Target, a LuxR family transcriptional regulator from Sphaerochaeta (possibly one domain of it): MNHETILLYHNTFERERMLSRLASYPQLRLQVYHLGAVPAGNESRNYICYCSDLPSAVQMKRRLSSQNLLIFCPKPMKMMCSLLEDQSTIVLSLTCSEPLLEMMLGRFLSGPHPNDGVNEHPVVLTKRENQVLTLMVSGQDTRQIASVLGIKMSTVIAHKKHLFLKSGVHTTSQLIVWALFSLYH

Starting minibinder, 68 residues: SFFSRRERLMMAFSLILENFPESLKEIAEAREQGISNEELLERLIKNLRKRLDSDEVDNIIYIYYGSQ

In silico complex, binder last:
């Protein structure tokens, strides 16, 4: 029963719109609850919810901070709510394209789960990962980093992939911000 | 609207880098000077507002100042 997916809704409109988008994904094994009726439990679970604005999304993320979370939001709020994305949180517009939804649901179902002990330790970067990250924060692109370090561009790309996995963020901008607050603070 | 100071700083920096990637050069220079993240952010916002009157800058200002 690990990694059940709980769909949380505030009103019938939200519920029906989310269910309509998710109908083609039986692998989610959805269990649907109104926000006020969320069952108590200490097992790792996947959560899907709708948040109409950033304050609501922040509140939901804090409520579910140890869980794997997918937040649907209105298209105008996508950029703002995406600030909450990390290795345990994905944000999508409720009107996003079907190919994007499918890709992101795959990442969601493969996401980390709390209480397996992994999140109790600081992120540890290798020497090369630290070097690549430092150069990224200094504004250097993949070609420049490869030149400075004397390695192939493909090797820099591999280190960047590991940095994204270790940091839990999804964009270069997010990774740079993660570095600013995790390494250089 | 219950963002911690750290969350507000991180979100504002993310918006700046996503919408104004050229700001990374200014960030890199300020890091060499030893400026705090808070002071750096205030400088970035001031410089952006001086050049631009846009929704993107308004969102950054709201995240940093208006969600306290």
């Amino acid at each position: 029963m690990n990694h059940e997916t709980i769909l949380l809704y505030h009103n019938t409109f939200e519920r029906e719109r989310m269910l309509s988008r998710l109908a083609s994904y039986p692998q989610l094994r959805l269990q649907v609850y109104h926000l006020g009726a969320v069952p108590a439990g200490n097992e790792s679970r996947n959560y899907i919810c709708y948040c109409s604005d950033l304050p609501s999304a922040v509140q939901m993320k804090r409520r579910l901070s140890s869980q794997n979370l997918l937040i649907f939001c209105p298209k105008p709020m996508k950029m703002m709510c995406s600030l909450l994305e990390d290795q345990s949180t994905i944000v999508l517009s409720l009107t996003c394209s079907e190919p994007l939804l499918e890709m992101m649901l795959g990442r969601f179902l493969s996401g980390p789960h709390p209480n397996d002990g992994v999140n109790e330790h600081p992120v540890v970067l290798t020497k090369r990962e630290n070097q690549v990250l430092t150069l990224m924060v200094s504004g250097q692109d993949t070609r420049q980093i490869a030149s400075v370090l004397g390695i192939k561009m493909s090797t820099v790309i591999a280190h960047k992939k590991h940095l994204f996995l270790k940091s839990g963020v999804h964009t270069t901008s997010q990774l740079i911000v993660w570095a600013l607050f995790s390494l250089y603070h | 609207s219950f963002f911690s100071r750290r969350e507000r700083l991180m979100m504002a920096f993310s918006l700046i880098l996503e919408n104004f990637p050229e700001s990374l050069k200014e960030i890199a220079e300020a890091r060499e000077q030893g400026i705090s993240n808070e002071e750096l952010l205030e400088r970035l916002i001031k410089n952006l507002r001086k050049r631009l009157d846009s929704d993107e800058v308004d969102n950054i200002i709201y995240i940093y100042y208006g969600s306290q």

The target site is mostly helical. It includes hydrophobic residues (L54, V58, M79, M80, L83, I176, V177, L180, F181, Y184) and polar ones (R62, S138, S173, Q174, H185). Every structure and binding outcome here is computed, not measured. Substitutions are made in the parent, the best binder so far, and the residues they touch belong to the target.

## Round 1

Q: The starting binder has no reliable docking position, and so no defined contacts. What does F2->Y/S14->V/R31->V/N59->M do?

A: The modelled interface improves, and this becomes the parent. Binder Y2 rests on R62, V14 on M79, Q174 and V177, and V31 on Y184, while M59 finds no steady partner. The valines plausibly supply nonpolar surface that serine and arginine lacked, though neither is tested alone.

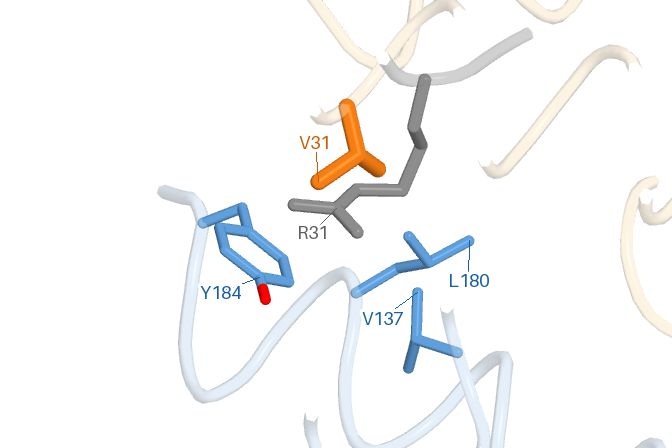
R31->V near target V137, L180 and Y184, with the old side chain gray, the new one orange and target residues blue. Only one of the repeated predictions is pictured each time, with dashes for its possible hydrogen bonds; only those that persist from model to model count as bonds in the text.

## Round 2

Q: Binder Y2 touches R62, F13 covers V177, L180 and F181, V14 meets M79, Q174 and V177, and L17 lies on S173 and I176. How does Y2->D/F13->Y/V14->I/L17->V fare?

A: Predicted affinity decreases sharply, and the variant cannot be placed with confidence. Tyrosine may bring a hydroxyl into a greasy patch, and valine may fall short of I176.

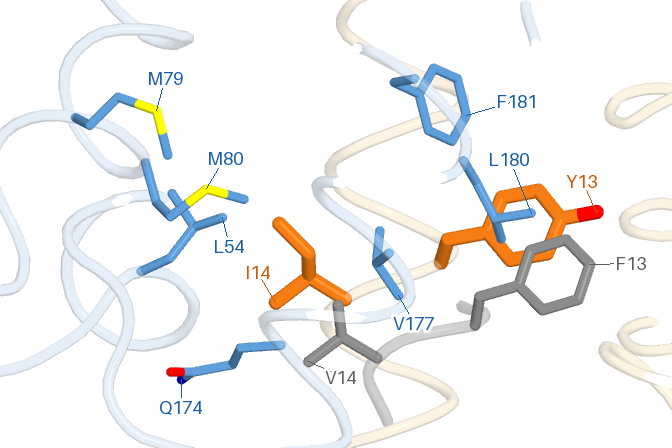
V14->I and F13->Y beside target M79, Q174, V177, L180 and F181.

## Round 3

Q: Binder R6 and N37 both lean on F181 and hydrogen-bond to the backbone of F181 and L180, respectively. M11 touches L54 and L83, and L17 touches S173 and I176. What follows from R6->M/M11->Q/L17->M/N37->V?

A: The set is predicted to be very damaging, leaving no dependable binding mode. Methionine cannot replace arginine's hydrogen bond, and polar glutamine probably suits the two target leucines poorly.

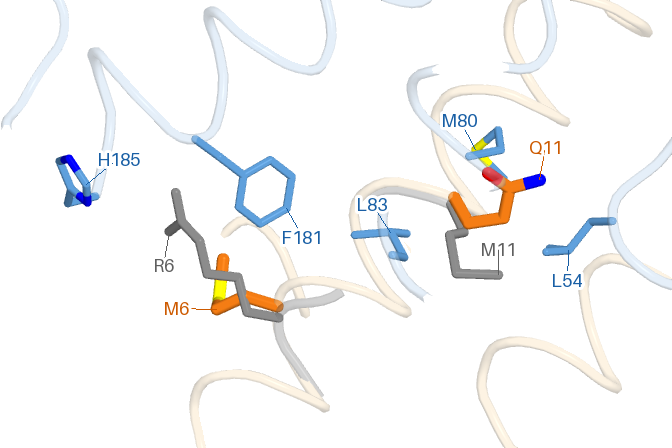
M11->Q and R6->M near target L54, L83, F181 and H185.

## Round 4

Q: Binder L9 and N37 contact F181, M11 contacts L54 and L83, and L17 contacts S173 and I176. What about L9->M/M11->F/L17->F/N37->F?

A: The modelled interface deteriorates severely, and docking becomes uncertain. Three rigid rings may be too much for spaces that held slimmer side chains.

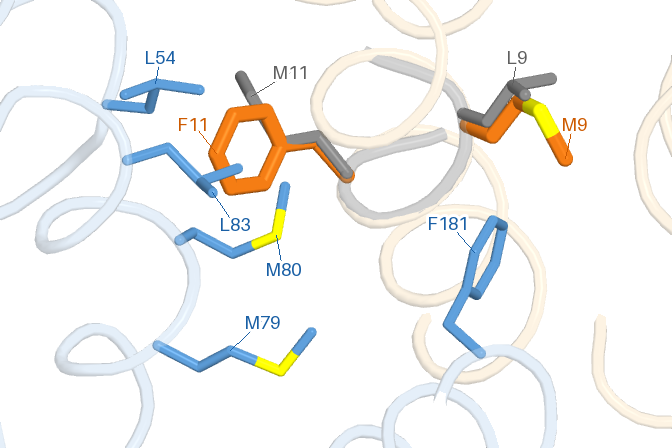
M11->F and L9->M with target L54, L83 and F181.

## Round 5

Q: Binder M10 lies against V177 and F181, V14 against M79, Q174 and V177, L15 against M80, and V31 against Y184. How does M10->Y/V14->Q/L15->W/V31->M turn out?

A: Predicted affinity falls steeply, with no convincing placement. All four side chains grow, so crowding is a possible cause, as is the polar amide at position 14.

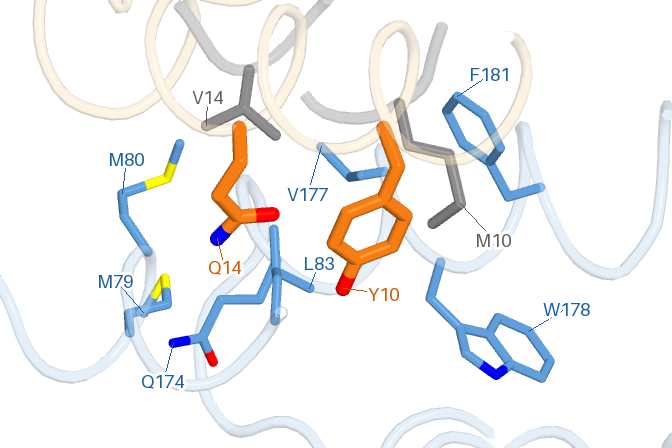
V14->Q and M10->Y near target M79, Q174, V177 and F181.

## Round 6

Q: Binder E7 has no regular partner, M10 touches V177 and F181, V31 touches Y184, and N37 meets L180 and F181. What is the effect of E7->I/M10->Y/V31->I/N37->W?

A: This is predicted to be damaging, and the binder's position is unresolved. The large rings at 10 and 37 may compete for room around target F181.

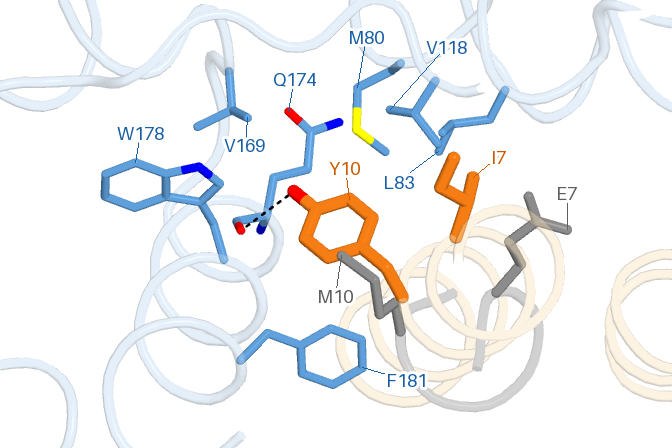
M10->Y and E7->I with target L83, Q174, W178 and F181.

## Round 7

Q: Binder F3 sits among L54, V58 and L84, whereas E7 and M59 make no lasting contact. What does F3->M/E7->D/M59->N bring?

A: The modelled interface deteriorates, and no trustworthy arrangement emerges. Methionine may fill that hydrophobic patch less well than a ring, although reversing the earlier substitution at 59 could also matter.

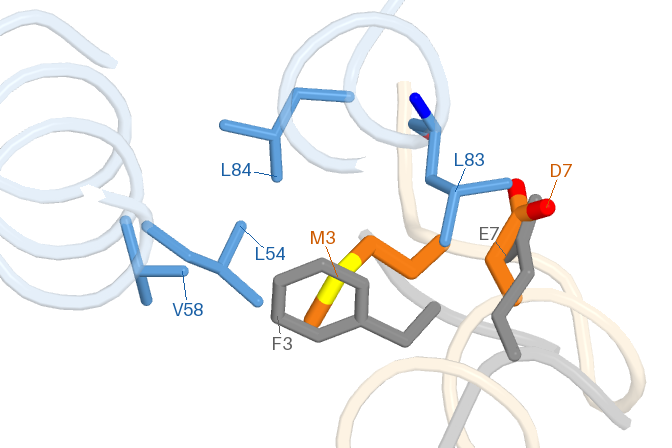
F3->M and E7->D near target L54, V58, L83 and L84.

## Round 8

Q: Binder Y2 contacts R62, M10 contacts V177 and F181, M11 contacts L54 and L83, and E18 contacts S173. How does Y2->F/M10->R/M11->L/E18->R compare?

A: A large decrease in predicted affinity comes with the loss of a defined pose. Two long, positively charged side chains enter the binding face, where they may be hard to accommodate.

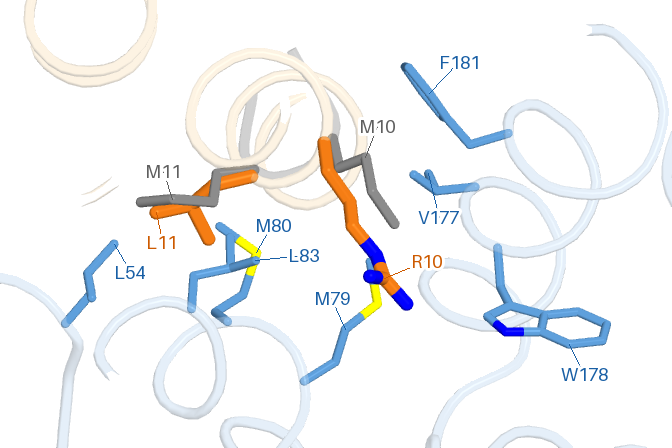
M10->R and M11->L beside target L54, L83, V177 and F181.

## Round 9

Q: Binder F3 touches L54, V58 and L84, L9 touches F181, M10 touches V177 and F181, and E18 touches S173. What happens with F3->M/L9->V/M10->N/E18->R?

A: The combination is predicted to be highly damaging, and its docking is unreliable. Shorter side chains at 9 and 10 may uncover target F181, but F3->M and E18->R are also repeat suspects.

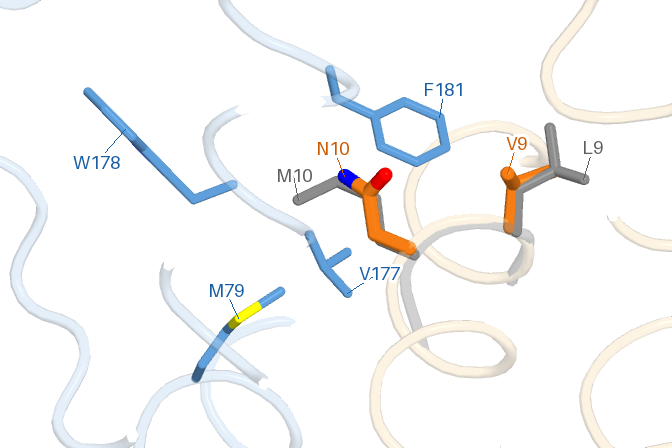
M10->N and L9->V near target V177, W178 and F181.

## Round 10

Q: Binder L9 meets F181 and E18 meets S173. On the second helix, L24 rests on G139 and I176, and A28 on S138. What comes of L9->M/E18->A/L24->Y/A28->P?

A: Predicted affinity decreases, and the binder lacks a settled position. Proline may distort the helix, and tyrosine may be too large beside the target's G139 loop.

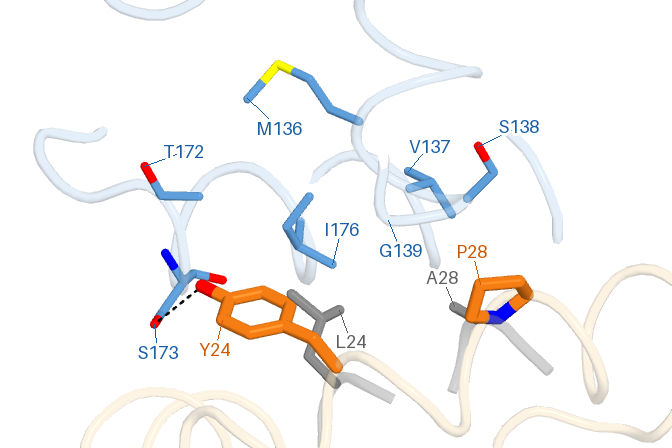
L24->Y and A28->P with target S138, G139 and I176.

## Round 11

Q: Binder L9 touches F181, E18 touches S173, N37 bonds to the L180 backbone and touches F181, and Q68 has no steady partner. What does L9->M/E18->D/N37->V/Q68->V do?

A: It is predicted to be advantageous and gives the new parent. Binder M9 stays on F181, D18 hydrogen-bonds to S173, V37 lies against L180 and F181, and V68 grazes L54, which M11 leaves. The shorter acid probably lines up better with the serine, and valine suits its nonpolar neighbours. L9->M and N37->V both appeared in earlier losing sets, so a set's result need not apply to each member.

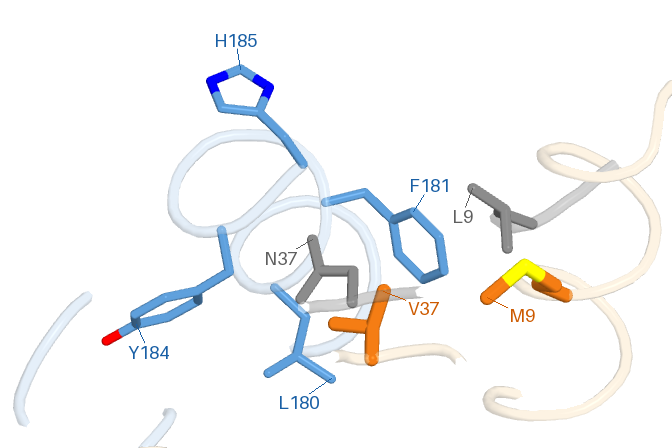
N37->V and L9->M near target L180, F181, Y184 and H185.

## Round 12

Q: Binder Y2 now only brushes V58 and R62. L17 contacts S173 and I176, V37 contacts L180 and F181, and M59 contacts M79 and M80. How does Y2->F/L17->M/V37->R/M59->L fare?

A: The modelled interface deteriorates as the binder shifts. Its R37 hydrogen-bonds to the backbone of L180 and Y184, and L59 moves to target P55 and Q59. However, binder M17 loses I176, M10 loses V177, V14 loses Q174, and D18 loses its bond to S173. The new contacts apparently do not repay those lost along the first helix.

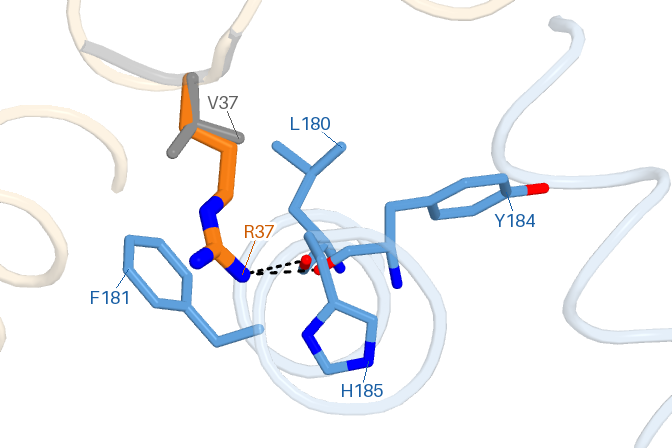
V37->R with target L180, F181, Y184 and H185.

## Round 13

Q: Binder V14 touches Q174 and V177, D18 bonds to S173, V31 touches V137 and Y184, and I63 touches M80. What follows from V14->I/D18->E/V31->R/I63->V?

A: Predicted affinity decreases. Binder I14 adds M79 and R31 adds L180, while V63 leaves M80 and E18 bonds to T171 in place of S173. Trading the serine bond, or putting a charge among nonpolar residues at 31, may outweigh the added packing.

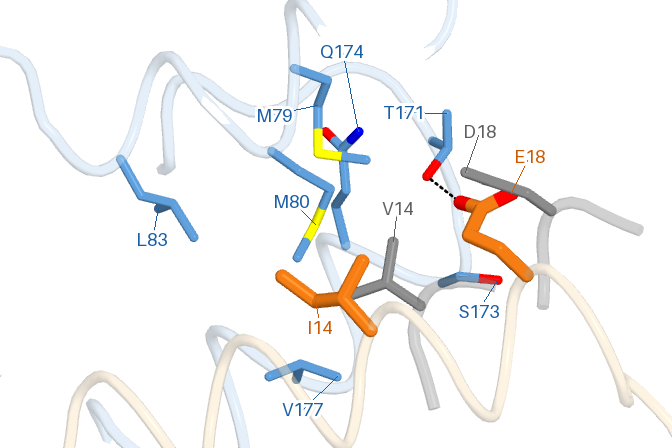
V14->I and D18->E near target M79, T171, S173, Q174 and V177.

## Round 14

Q: Binder M10 lies on V177 and F181, L15 lies on M80 and L83, and E26 and A30 have no steady partners. What about M10->E/L15->M/E26->D/A30->G?

A: The modelled interface improves, and the variant is carried forward. Binder E10 keeps both contacts, perhaps through the nonpolar stem of its side chain. M15 keeps only L83, D26 and G30 stay off the target, and R6 loses its bond to the F181 backbone. These contacts do not explain the gain.

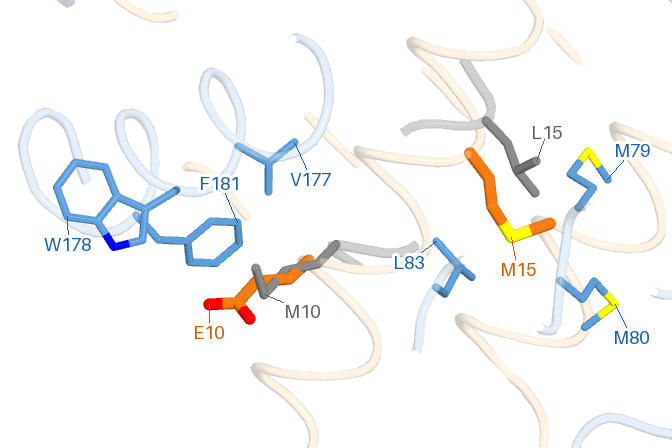
M10->E and L15->M beside target M80, L83, V177 and F181.

## Round 15

Q: Binder F13 covers V177, L180 and F181, N19 skims M79, and Y62 and I63 touch M80. How does F13->A/N19->F/Y62->K/I63->V turn out?

A: Predicted affinity increases, making this the parent. Binder A13 retains only V177, F19 settles on M79, and V37 gains Y184. K62 and V63 leave the target, and M15 loses L83. Removing the ring at 13 may let the helices seat better, while the new ring at 19 offers target methionine a good packing partner.

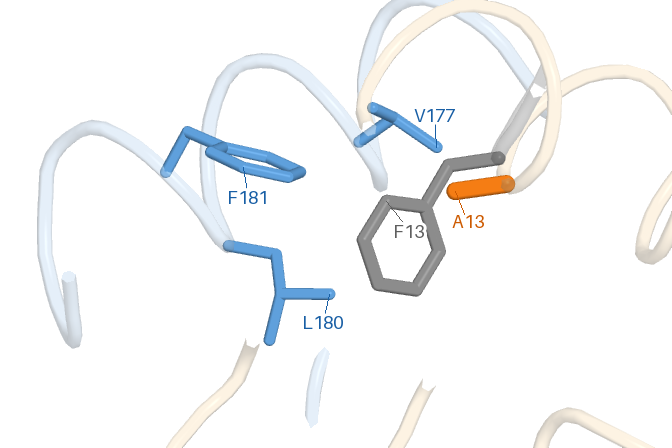
F13->A with target V177, L180 and F181.

## Round 16

Q: Binder M15 and F19 touch M79, L17 touches S173 and I176, and V37 touches L180, F181, Y184 and H185. What is the effect of M15->F/L17->M/F19->I/V37->I?

A: The modelled interface deteriorates markedly, and no credible pose remains. Extra bulk at 15 and 37 may crowd the site. Every set that replaces binder L17 has also lost, suggesting that leucine's shape matters.

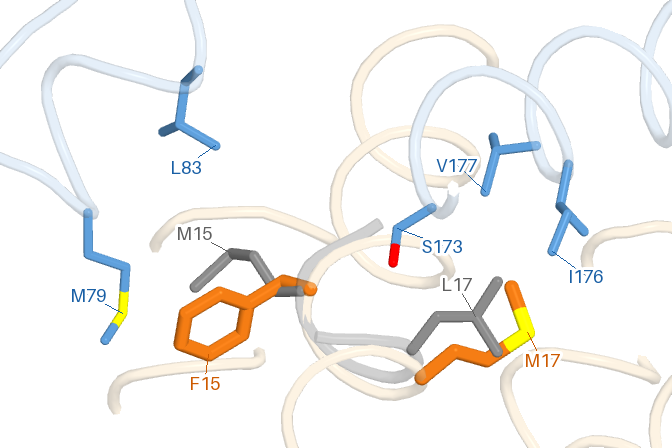
L17->M and M15->F near target M79, L83, S173 and I176.

## Round 17

Q: Binder E32, L40 and K46 make no consistent contact with the target. What does E32->K/L40->I/K46->E do?

A: The set is predicted to be advantageous and becomes the parent. None of the new residues holds a contact either, so any benefit is probably indirect, perhaps through the binder's own packing or charge distribution.

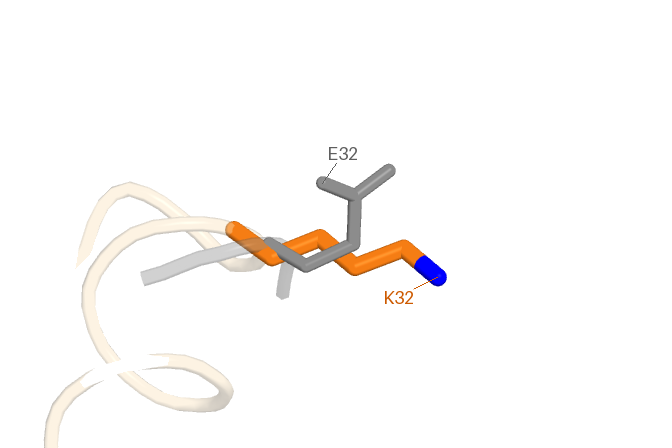
E32->K, with no target residue close enough to be drawn.

## Round 18

Q: Binder A13 rests on V177, while R5, L44 and D53 have no steady partners. How does R5->K/A13->G/L44->V/D53->S compare?

A: Predicted affinity decreases, so the parent stands. Binder G13 scarcely reaches V177, although F3 gains L84 and V14 gains S173. Glycine removes the methyl group that made the contact and may also loosen the helix.

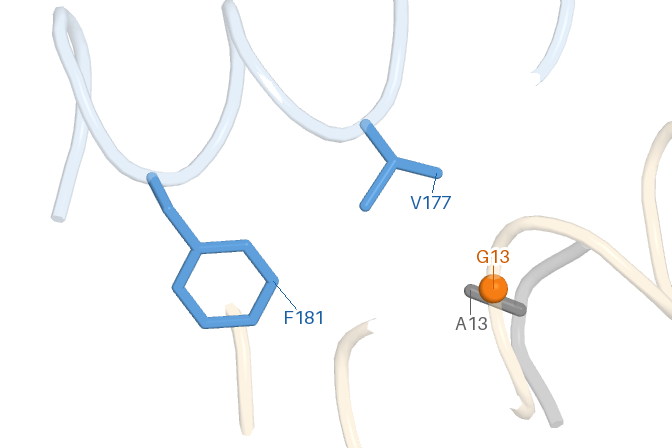
A13->G near target V177 and F181.

## What the target wants

The best design comes from round 17 and carries the substitutions of rounds 1, 11, 14, 15 and 17. Its modelled interface is confident and far better than the start's.

Final binder: SYFSRRERMEMAAVMILDFFPESLKDIAEGVKQGISVEEILERLIENLRKRLDSDEVDMIIKVYYGSV

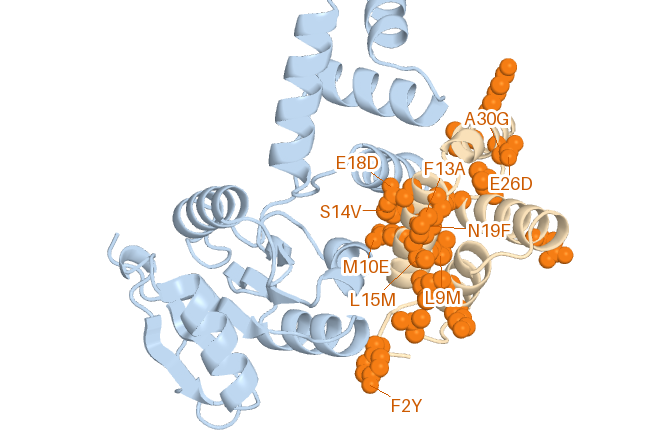
The whole final complex, with the target pale blue, the binder pale orange and side chains that differ from the start as orange spheres.

Substitutions always came in groups, so single-position preferences are inferences. The predictions favor a first binder helix laid along target S173 to F181. It uses small nonpolar side chains against V177 (A13 and V14), leucine at 17 against I176, and a short acid at 18 to hydrogen-bond with S173. Long, unbranched R6, M9 and E10 pack around target F181.

On one flank, the models favor aromatic binder Y2 and F3 against target L54, P55 and V58, with E7 forming a salt bridge to R62. Flexible M11, M15 and M59, together with the F19 ring, cover target M79, M80 and L83. On the other flank, compact nonpolar side chains are preferred: binder L24 and A28 at target S138 and G139, I27 at L180, and V31 and V37 at Y184, with V37 also reaching L180, F181 and H185.

The predictions disfavor sets that replace binder F3, M11 or L17, enlarge V14, V31 or V37, put arginine or tyrosine at 10, or introduce glycine at 13 or proline at 28. A close fit appears to count for more than added bulk or extra contacts.